The target was the tellurite resistance TerB family protein from Oxynema, possibly a single domain of it.

Target sequence: MLQKILGLRKDSERQFSEAEALAAIAVSAVAADHFFVDREMETLLTLLSEMPLYQRYSERRLHQMLNQLLERVQVKGTIALVREAKDVLPRELYPKAFRVATEIVWADGVFNRREQEFLNDLQGILEIQTETAS

Starting nanobody: QVQLQESGGGLVQAGGSLRLSCAASGSTFSILAMGWYRQAPGKEREQVAGISSSGRTHYADSVKGRFTISRDNDTVYLQMNSLKPEDTAVYYCAALAGGSGPDIPITPYWGQGTQVTVSS

The two are predicted to dock like this:
Amino acid sequence: MLQKILGLRKDSERQFSEAEALAAIAVSAVAADHFFVDREMETLLTLLSEMPLYQRYSERRLHQMLNQLLERVQVKGTIALVREAKDVLPRELYPKAFRVATEIVWADGVFNRREQEFLNDLQGILEIQTETAS
Amino acid sequence: QVQLQESGGGLVQAGGSLRLSCAASGSTFSILAMGWYRQAPGKEREQVAGISSSGRTHYADSVKGRFTISRDNDTVYLQMNSLKPEDTAVYYCAALAGGSGPDIPITPYWGQGTQVTVSS
Repeated sequence: MLQKILGLRKDSERQFSEAEALAAIAVSAVAADHFFVDREMETLLTLLSEMPLYQRYSERRLHQMLNQLLERVQVKGTIALVREAKDVLPRELYPKAFRVATEIVWADGVFNRREQEFLNDLQGILEIQTETAS
Repeated sequence: QVQLQESGGGLVQAGGSLRLSCAASGSTFSILAMGWYRQAPGKEREQVAGISSSGRTHYADSVKGRFTISRDNDTVYLQMNSLKPEDTAVYYCAALAGGSGPDIPITPYWGQGTQVTVSS
């Protein structure tokens, strides 16, 4: 009884895991272009499935998580979701999240103003330095 | 800030091969991705191939199996084999590049284009 109640509140109030946080940033990159195509989602699935963070995710579970995050970004907007993810994502993963987002944006071969603005906003939010830190 | 210099275009018989190269240069920048686009007369510019800083590649369906993109530092190459007349176009190098921090925005850069003409 108590475990069931706590489970419901845990699910509805649960913050992102590290895996969910990185995926949320990547899904926000997919959603940055109003005219995005399924190709970006295929690229996202491929990129995430190759990372150690997602090794224990089946393709089905990964796809379900990404679809749930895509729905969430449609409600909240890309930048709000990114800021929520940032609060959970370890700083050492910020460069990786930015790299994944960049690869998604480049995957459809069309680089438009909305995608450029998203990457620039993401760079600022994650405090990414594009040159070597030296 | 970033300048892209293409080379390797020209006239070739159908079934032949060409290799395009594009070198990026300029003041302080970080290249996040590079690629090749093409535009035939009366058509919209389309992506031919792209390569990210991690080496991940993408190809248009029309060129898969015939074209190979590769990258060596700030130079990108496009090996074009089994060329067809429909591959005739101006080929453009593109790069996504930026500097440090949000004050130096991430920007797409384009080369001047190189003509590829495939005769039957």

Both chains are numbered sequentially, and every structure and every change in binding reported here was computed with a predictive model, not measured in the laboratory.

## Step 1: A to R at position 33

The first mutation was A to R at position 33, in CDR1 of the binder. A33 was a small residue lying against the target's W106, a helical tryptophan. With arginine there, the design was a far poorer predicted binder, and the starting design remained the incumbent. The model gave no reliable placement for the variant, so its contacts cannot be read. A long, charged side chain was probably too large for a place where alanine sat directly against an aromatic ring.

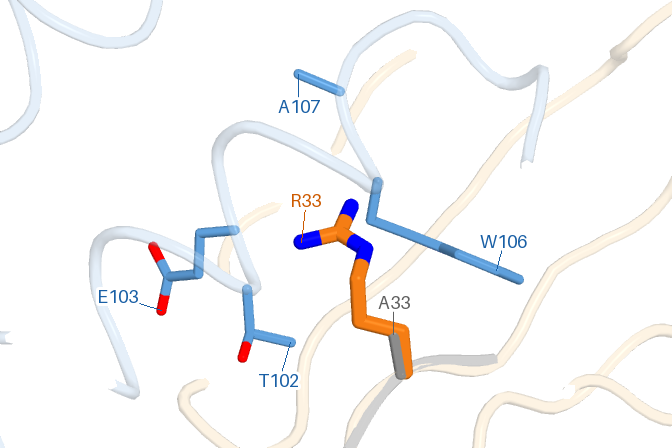
A33R, with the old side chain in gray, the new one in orange and target residues T102, E103, W106 and A107 in blue; the variant is laid onto the earlier design's pose. The close-ups each come from a single predicted structure, whose polar contacts are dashed; the discussion ignores those that don't recur across predictions.

## Step 2: L to I at position 96

The next mutation, L to I at position 96, fell in CDR3. The binder's L96 made nonpolar contact with W106 and with F111, a phenylalanine in a target loop. The isoleucine variant was a poorer predicted binder than the incumbent, which was kept. Its pose was too uncertain to show which contacts survived. Since isoleucine is as greasy as leucine and much the same size, the likely difference is shape: its branch lies closer to the backbone.

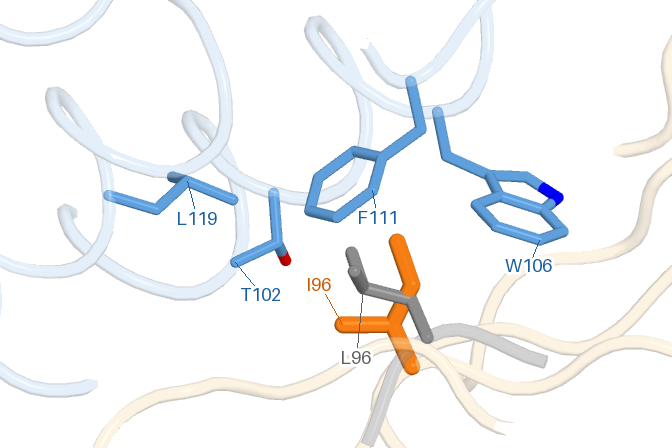
L96I beside target residues T102, W106, F111 and L119.

## Step 3: L to R at position 96

The same CDR3 position was then changed from L to R, again starting from a leucine in contact with the target's W106 and F111. This was a far poorer predicted binder, so the incumbent stood. No dependable pose was obtained for the arginine. The probable reason is that a charged side chain is a poor substitute for a nonpolar one between two aromatic residues.

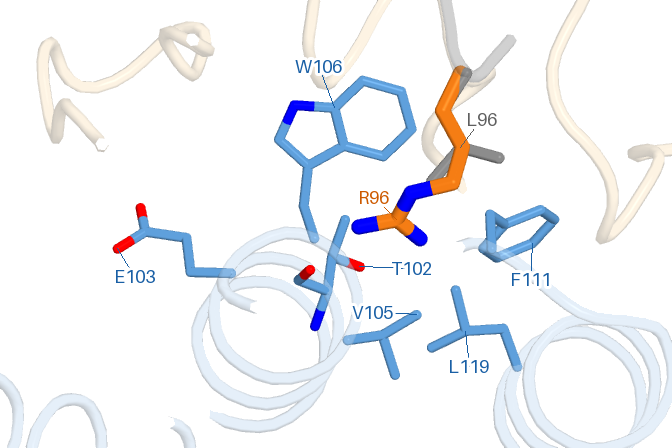
L96R near target residues T102, E103, V105, W106, F111 and L119, with the variant laid onto the earlier design's pose.

## Step 4: G to S at position 101

Here the mutation was G to S at position 101, further along CDR3. G101 had only glancing contact with the target's Q123, I128, Q129 and T130. The serine variant was a better predicted binder and became the incumbent. S101 itself held no lasting contact with the target. Elsewhere, the binder's H58 now lay against W106 and its side chain hydrogen-bonded to that residue's backbone, while the binder's Y37 lost its contact and hydrogen bond with G109. These contacts do not explain how the serine helped, though it may have acted indirectly, through the loop's own conformation.

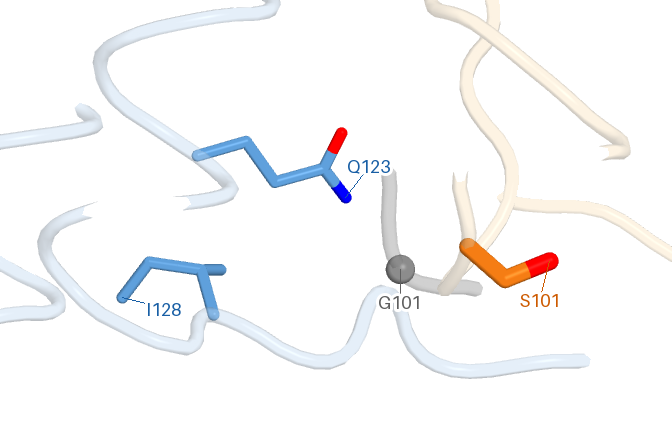
G101S beside target residues Q123 and I128.

## Step 5: L to E at position 32

Position 32, in CDR1, was changed from L to E. In the incumbent, L32 rested against F98, a phenylalanine on a target helix. The glutamate variant was a far poorer predicted binder, and the incumbent was retained. The model could not place it with confidence. The likely cause is the loss of a nonpolar partner for F98, with a negative charge put in its place.

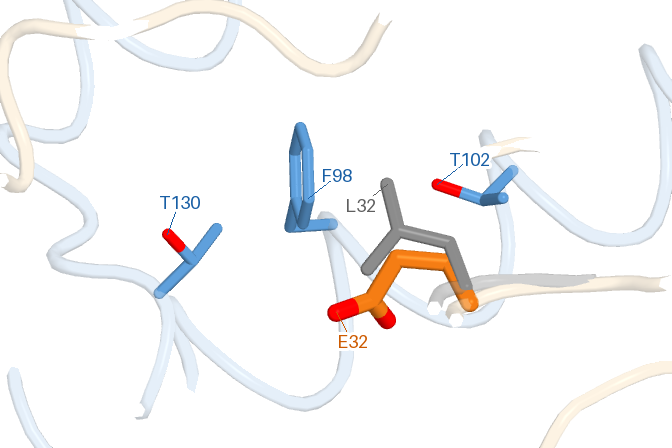
L32E near target residues F98, T102 and T130, with the variant laid onto the earlier design's pose.

## Step 6: T to Y at position 107

The mutation T to Y at position 107 was made near the end of CDR3, where T107 only grazed the target's Q116. The result was a poorer predicted binder, and the incumbent did not change. Y107 still did no more than graze Q116. Away from the site, the binder's Y37 regained its side-chain hydrogen bond to the backbone of G109, but Q47 lost its bond to the backbone of W106, and A94 lost its contact with that tryptophan. The larger aromatic ring thus brought no new contact of its own, and its bulk may have disturbed the neighboring ones.

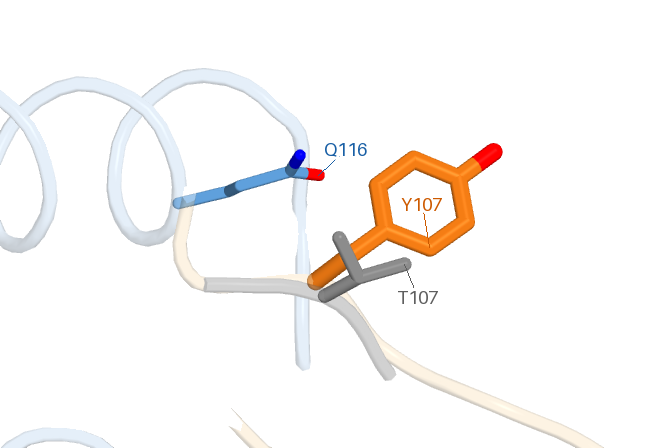
T107Y beside target residue Q116.

## Step 7: S to N at position 30

S to N at position 30 altered CDR1 where S30 touched T130, in a loop near the target's C-terminal end. The asparagine variant was a poorer predicted binder than the incumbent, which was carried forward unchanged. N30 kept no stable contact with the target. Two contacts appeared in CDR3, a hydrogen bond from the backbone of S101 to Q123 and packing of P108 against Q116, but they evidently did not compensate. Asparagine is also polar, so its greater size is the more likely problem.

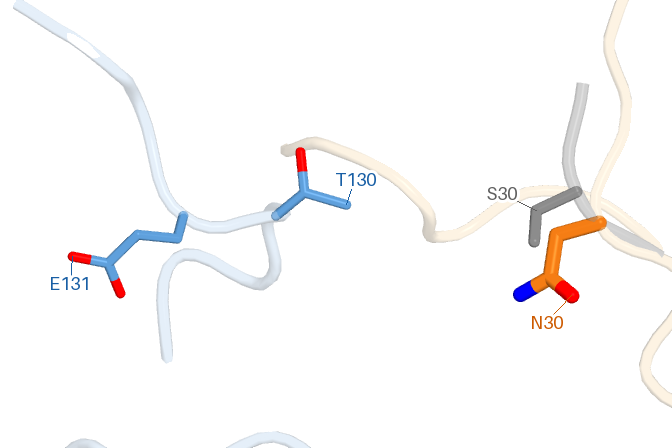
S30N beside target residues T130 and E131.

## Step 8: G to R at position 98

In CDR3, G was replaced by R at position 98. G98 had made slight contact with the target's T130. The arginine variant was a far poorer predicted binder and was set aside. Its pose was not reliable enough to describe any new contacts. Glycine has no side chain, so a long, charged one probably had no room so close to the target.

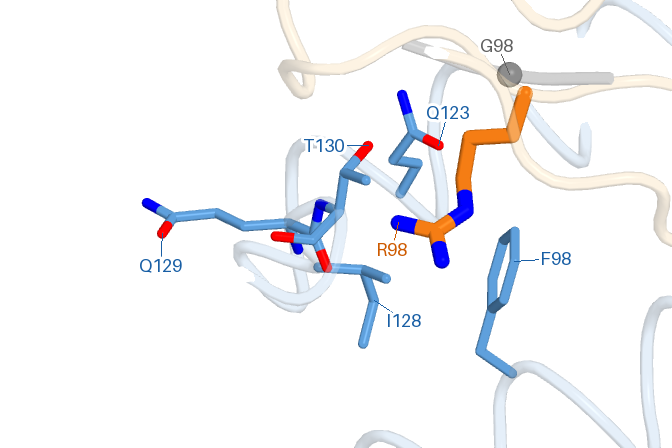
G98R near target residues F98, Q123, I128, Q129 and T130.

## Step 9: G to L at position 99

The neighboring glycine was changed next, G to L at position 99. The backbone of G99 had hydrogen-bonded to both Q123 and T130 of the target. With leucine, the design became a far poorer predicted binder, leaving the incumbent in place. The backbone of L99 kept its bond to T130 but lost the one to Q123, and the binder's H58 lost both its contact with W106 and its hydrogen bond to that residue's backbone. The added bulk probably kept the loop from settling as closely as before.

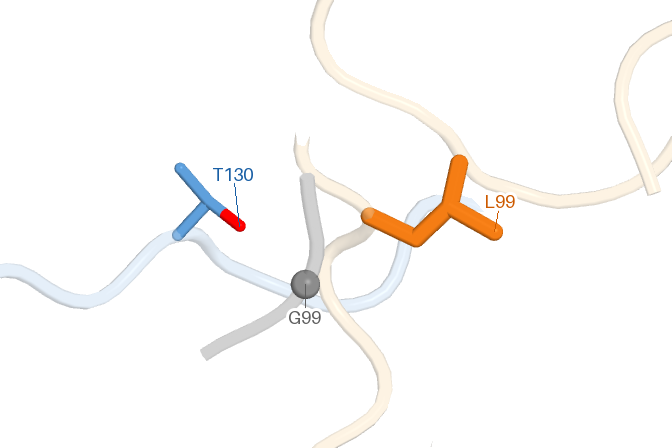
G99L beside target residue T130.

## Step 10: L to S at position 96

Position 96 was changed again, this time from L to S. The leucine still bridged the target's W106 and F111. The serine variant was a far poorer predicted binder, and the incumbent held. No trustworthy pose emerged. Serine is smaller and polar, so it likely left the two aromatic residues without an adequate nonpolar partner.

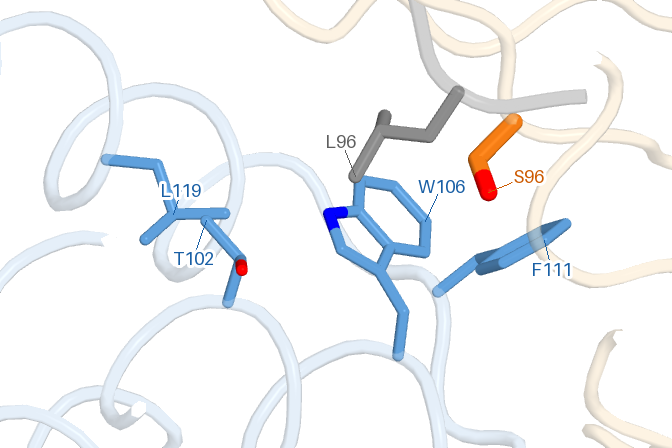
L96S beside target residues T102, W106, F111 and L119.

## Step 11: A to L at position 94

A to L at position 94 enlarged a small residue at the start of CDR3 that touched W106 of the target. The variant was a poorer predicted binder, so A94 was kept in the incumbent. L94 still lay against W106, but the side chain of the binder's Q47 lost its hydrogen bond to the tryptophan's backbone. More nonpolar surface was therefore no gain here, perhaps because the larger side chain crowded its surroundings.

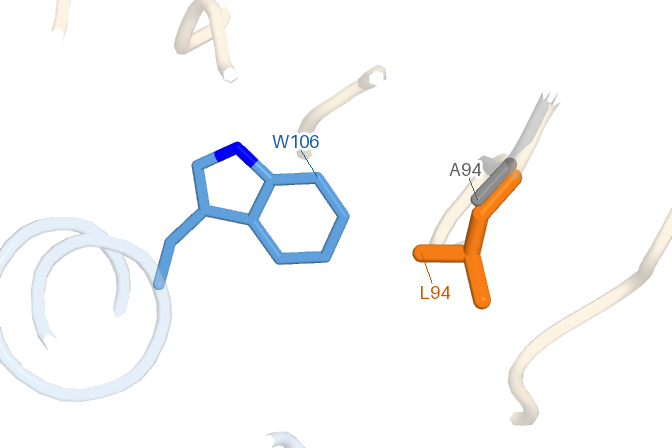
A94L beside target residue W106.

## Step 12: S to R at position 52

The mutation S to R at position 52 was in CDR2. S52 both touched and hydrogen-bonded to E103, a glutamate on a target helix. The arginine variant was a far poorer predicted binder, and the incumbent was unchanged. The model did not settle on a pose. Arginine's positive charge might have been expected to suit a glutamate, so its size is the more likely fault.

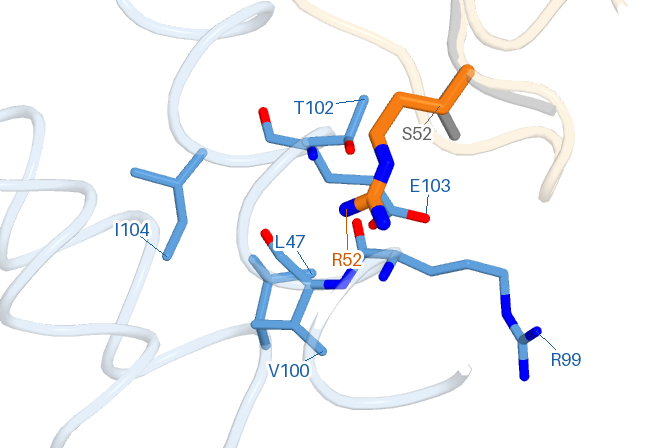
S52R near target residues L47, R99, V100, T102, E103 and I104, with the variant laid onto the earlier design's pose.

## Step 13: I to L at position 51

Next to it in CDR2, I was changed to L at position 51. I51 had only marginal contact with the target's W106. Even so, the leucine variant was a far poorer predicted binder, and the incumbent remained. Its pose was uncertain, and so slight a contact does not account for so large a loss. A change in how the binder's own residues pack is possible, but the contacts do not show it.

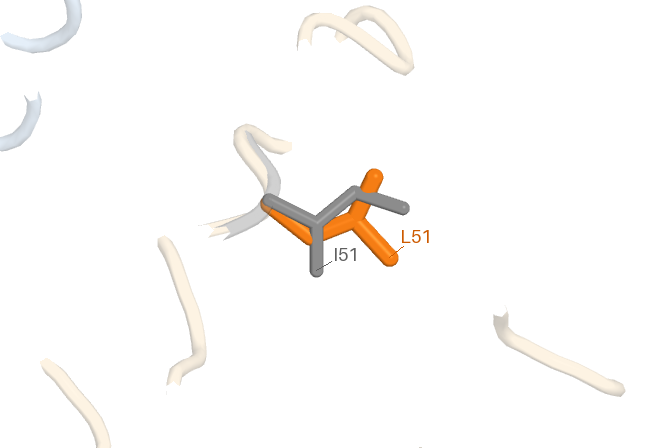
I51L, with the variant laid onto the earlier design's pose; no target residue is close enough to be drawn.

## Step 14: L to P at position 96

Position 96 was then changed from L to P, once more replacing the leucine that met the target's W106 and F111. This too was a far poorer predicted binder, and the incumbent was kept. No confident placement was available. Proline is nonpolar but smaller than leucine and rigid, and it probably could not fill the same space.

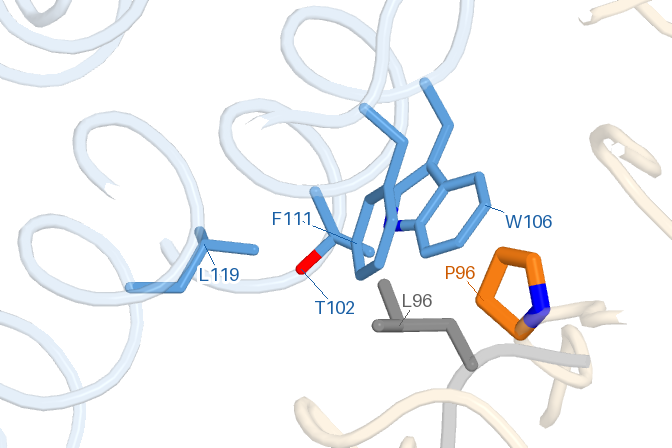
L96P beside target residues T102, W106, F111 and L119.

## Step 15: G to F at position 35

G to F at position 35 placed an aromatic side chain in CDR1, where G35 had come only marginally near the target's W106. The variant was a far poorer predicted binder, and the incumbent went forward as before. Its pose could not be trusted. Although aromatic residues often pair well, the ring was probably too bulky for a position occupied by glycine.

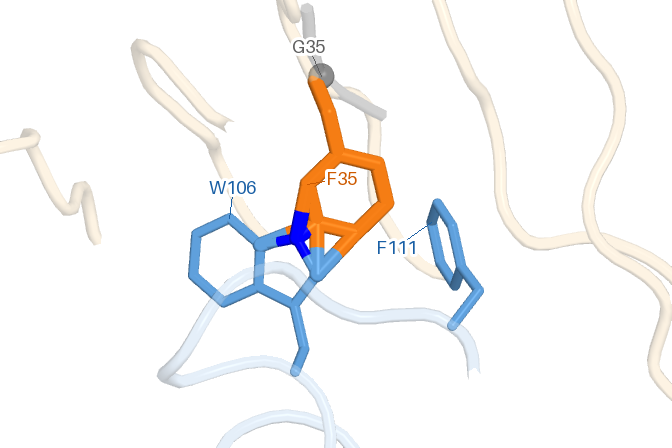
G35F near target residues W106 and F111.

## Step 16: R to F at position 56

The mutation R to F at position 56 was in CDR2. R56 lay against L47 of the target and formed a salt bridge with E50. The phenylalanine variant was a better predicted binder and replaced the incumbent. F56 gave up the salt bridge but lay against T43, L47 and E103, and the backbones of the binder's G99 and S100 gained hydrogen bonds to T130. Beside L47, an aromatic, nonpolar side chain was probably worth more than the charge pair.

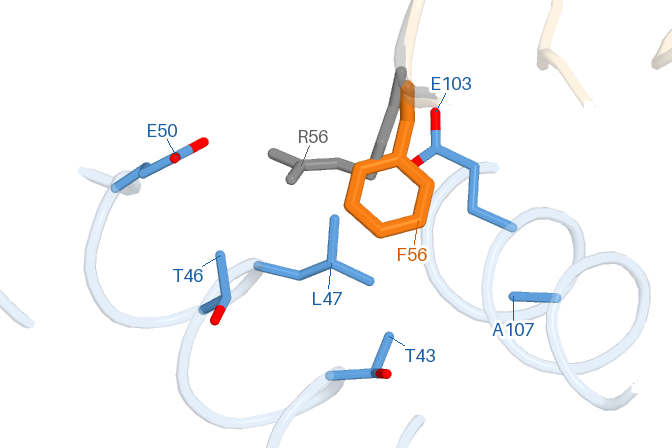
R56F beside target residues T43, T46, L47, E50, E103 and A107.

## Step 17: F to D at position 29

In CDR1, F was changed to D at position 29. F29 had only brushed A133, near the target's C-terminus. The aspartate variant was a better predicted binder and became the new incumbent. D29 lay against T132, and the binder's L32 regained contact with F98. In exchange, S30 lost a side-chain hydrogen bond to the backbone of E131, and S100 lost its backbone bond to T130. A smaller, polar residue probably suited the threonine better than a large ring that had found little to cover.

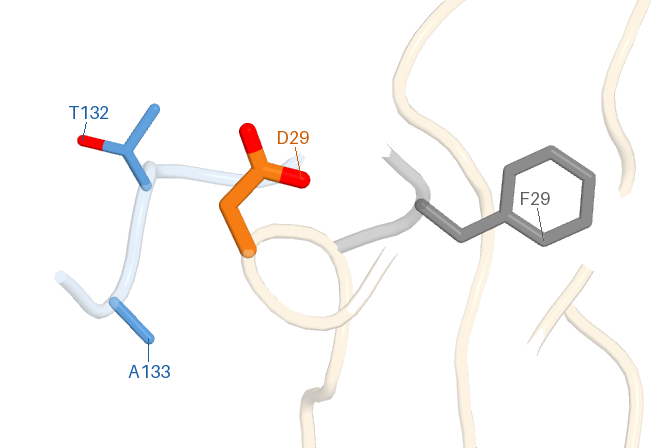
F29D beside target residues T132 and A133, with the old binder laid onto the new pose.

## The final design

The last incumbent was the best design overall. It carried G101S, R56F and F29D, and was a far better predicted binder than the starting nanobody.

Final nanobody: QVQLQESGGGLVQAGGSLRLSCAASGSTDSILAMGWYRQAPGKEREQVAGISSSGFTHYADSVKGRFTISRDNDTVYLQMNSLKPEDTAVYYCAALAGGSSPDIPITPYWGQGTQVTVSS

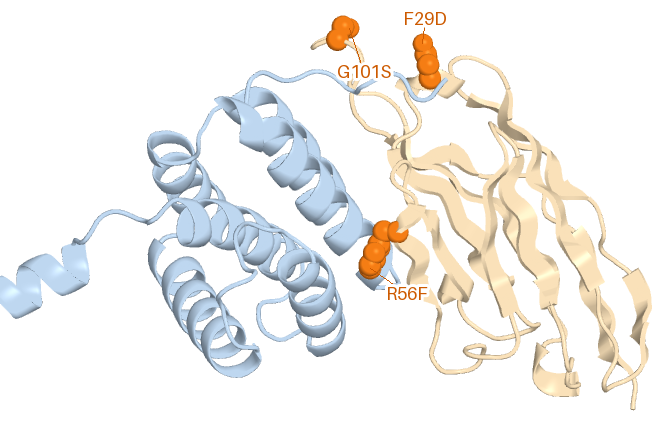
The whole final complex, with the target in pale blue, the binder in pale orange and the side chains that differ from the start shown as orange spheres.

## What this target wants from a binder

The predictions favored a binder built around the target's W106, with nonpolar contacts reaching F111 and F98. Leucine at position 96 was central: isoleucine, arginine, serine and proline were all poorer there, so both nonpolar character and shape seem to matter. L32 should stay nonpolar to meet F98, as glutamate failed. Small residues were favored at positions 33 and 94, beside W106, and at position 52, where serine hydrogen-bonded to E103.

The glycines at positions 35, 98 and 99 are best left without bulky side chains, and S30 and T107 gave no reason to go larger. At the edges, phenylalanine at position 56 suited the surface around L47, and aspartate at position 29 suited T132. Serine at position 101 was also favored, and I51 was best left alone, though the contacts explain neither result. What to avoid, above all, is bulk or charge forced into the close-fitting center. Each of these lessons rests on only one or a few substitutions per position, and remains a prediction.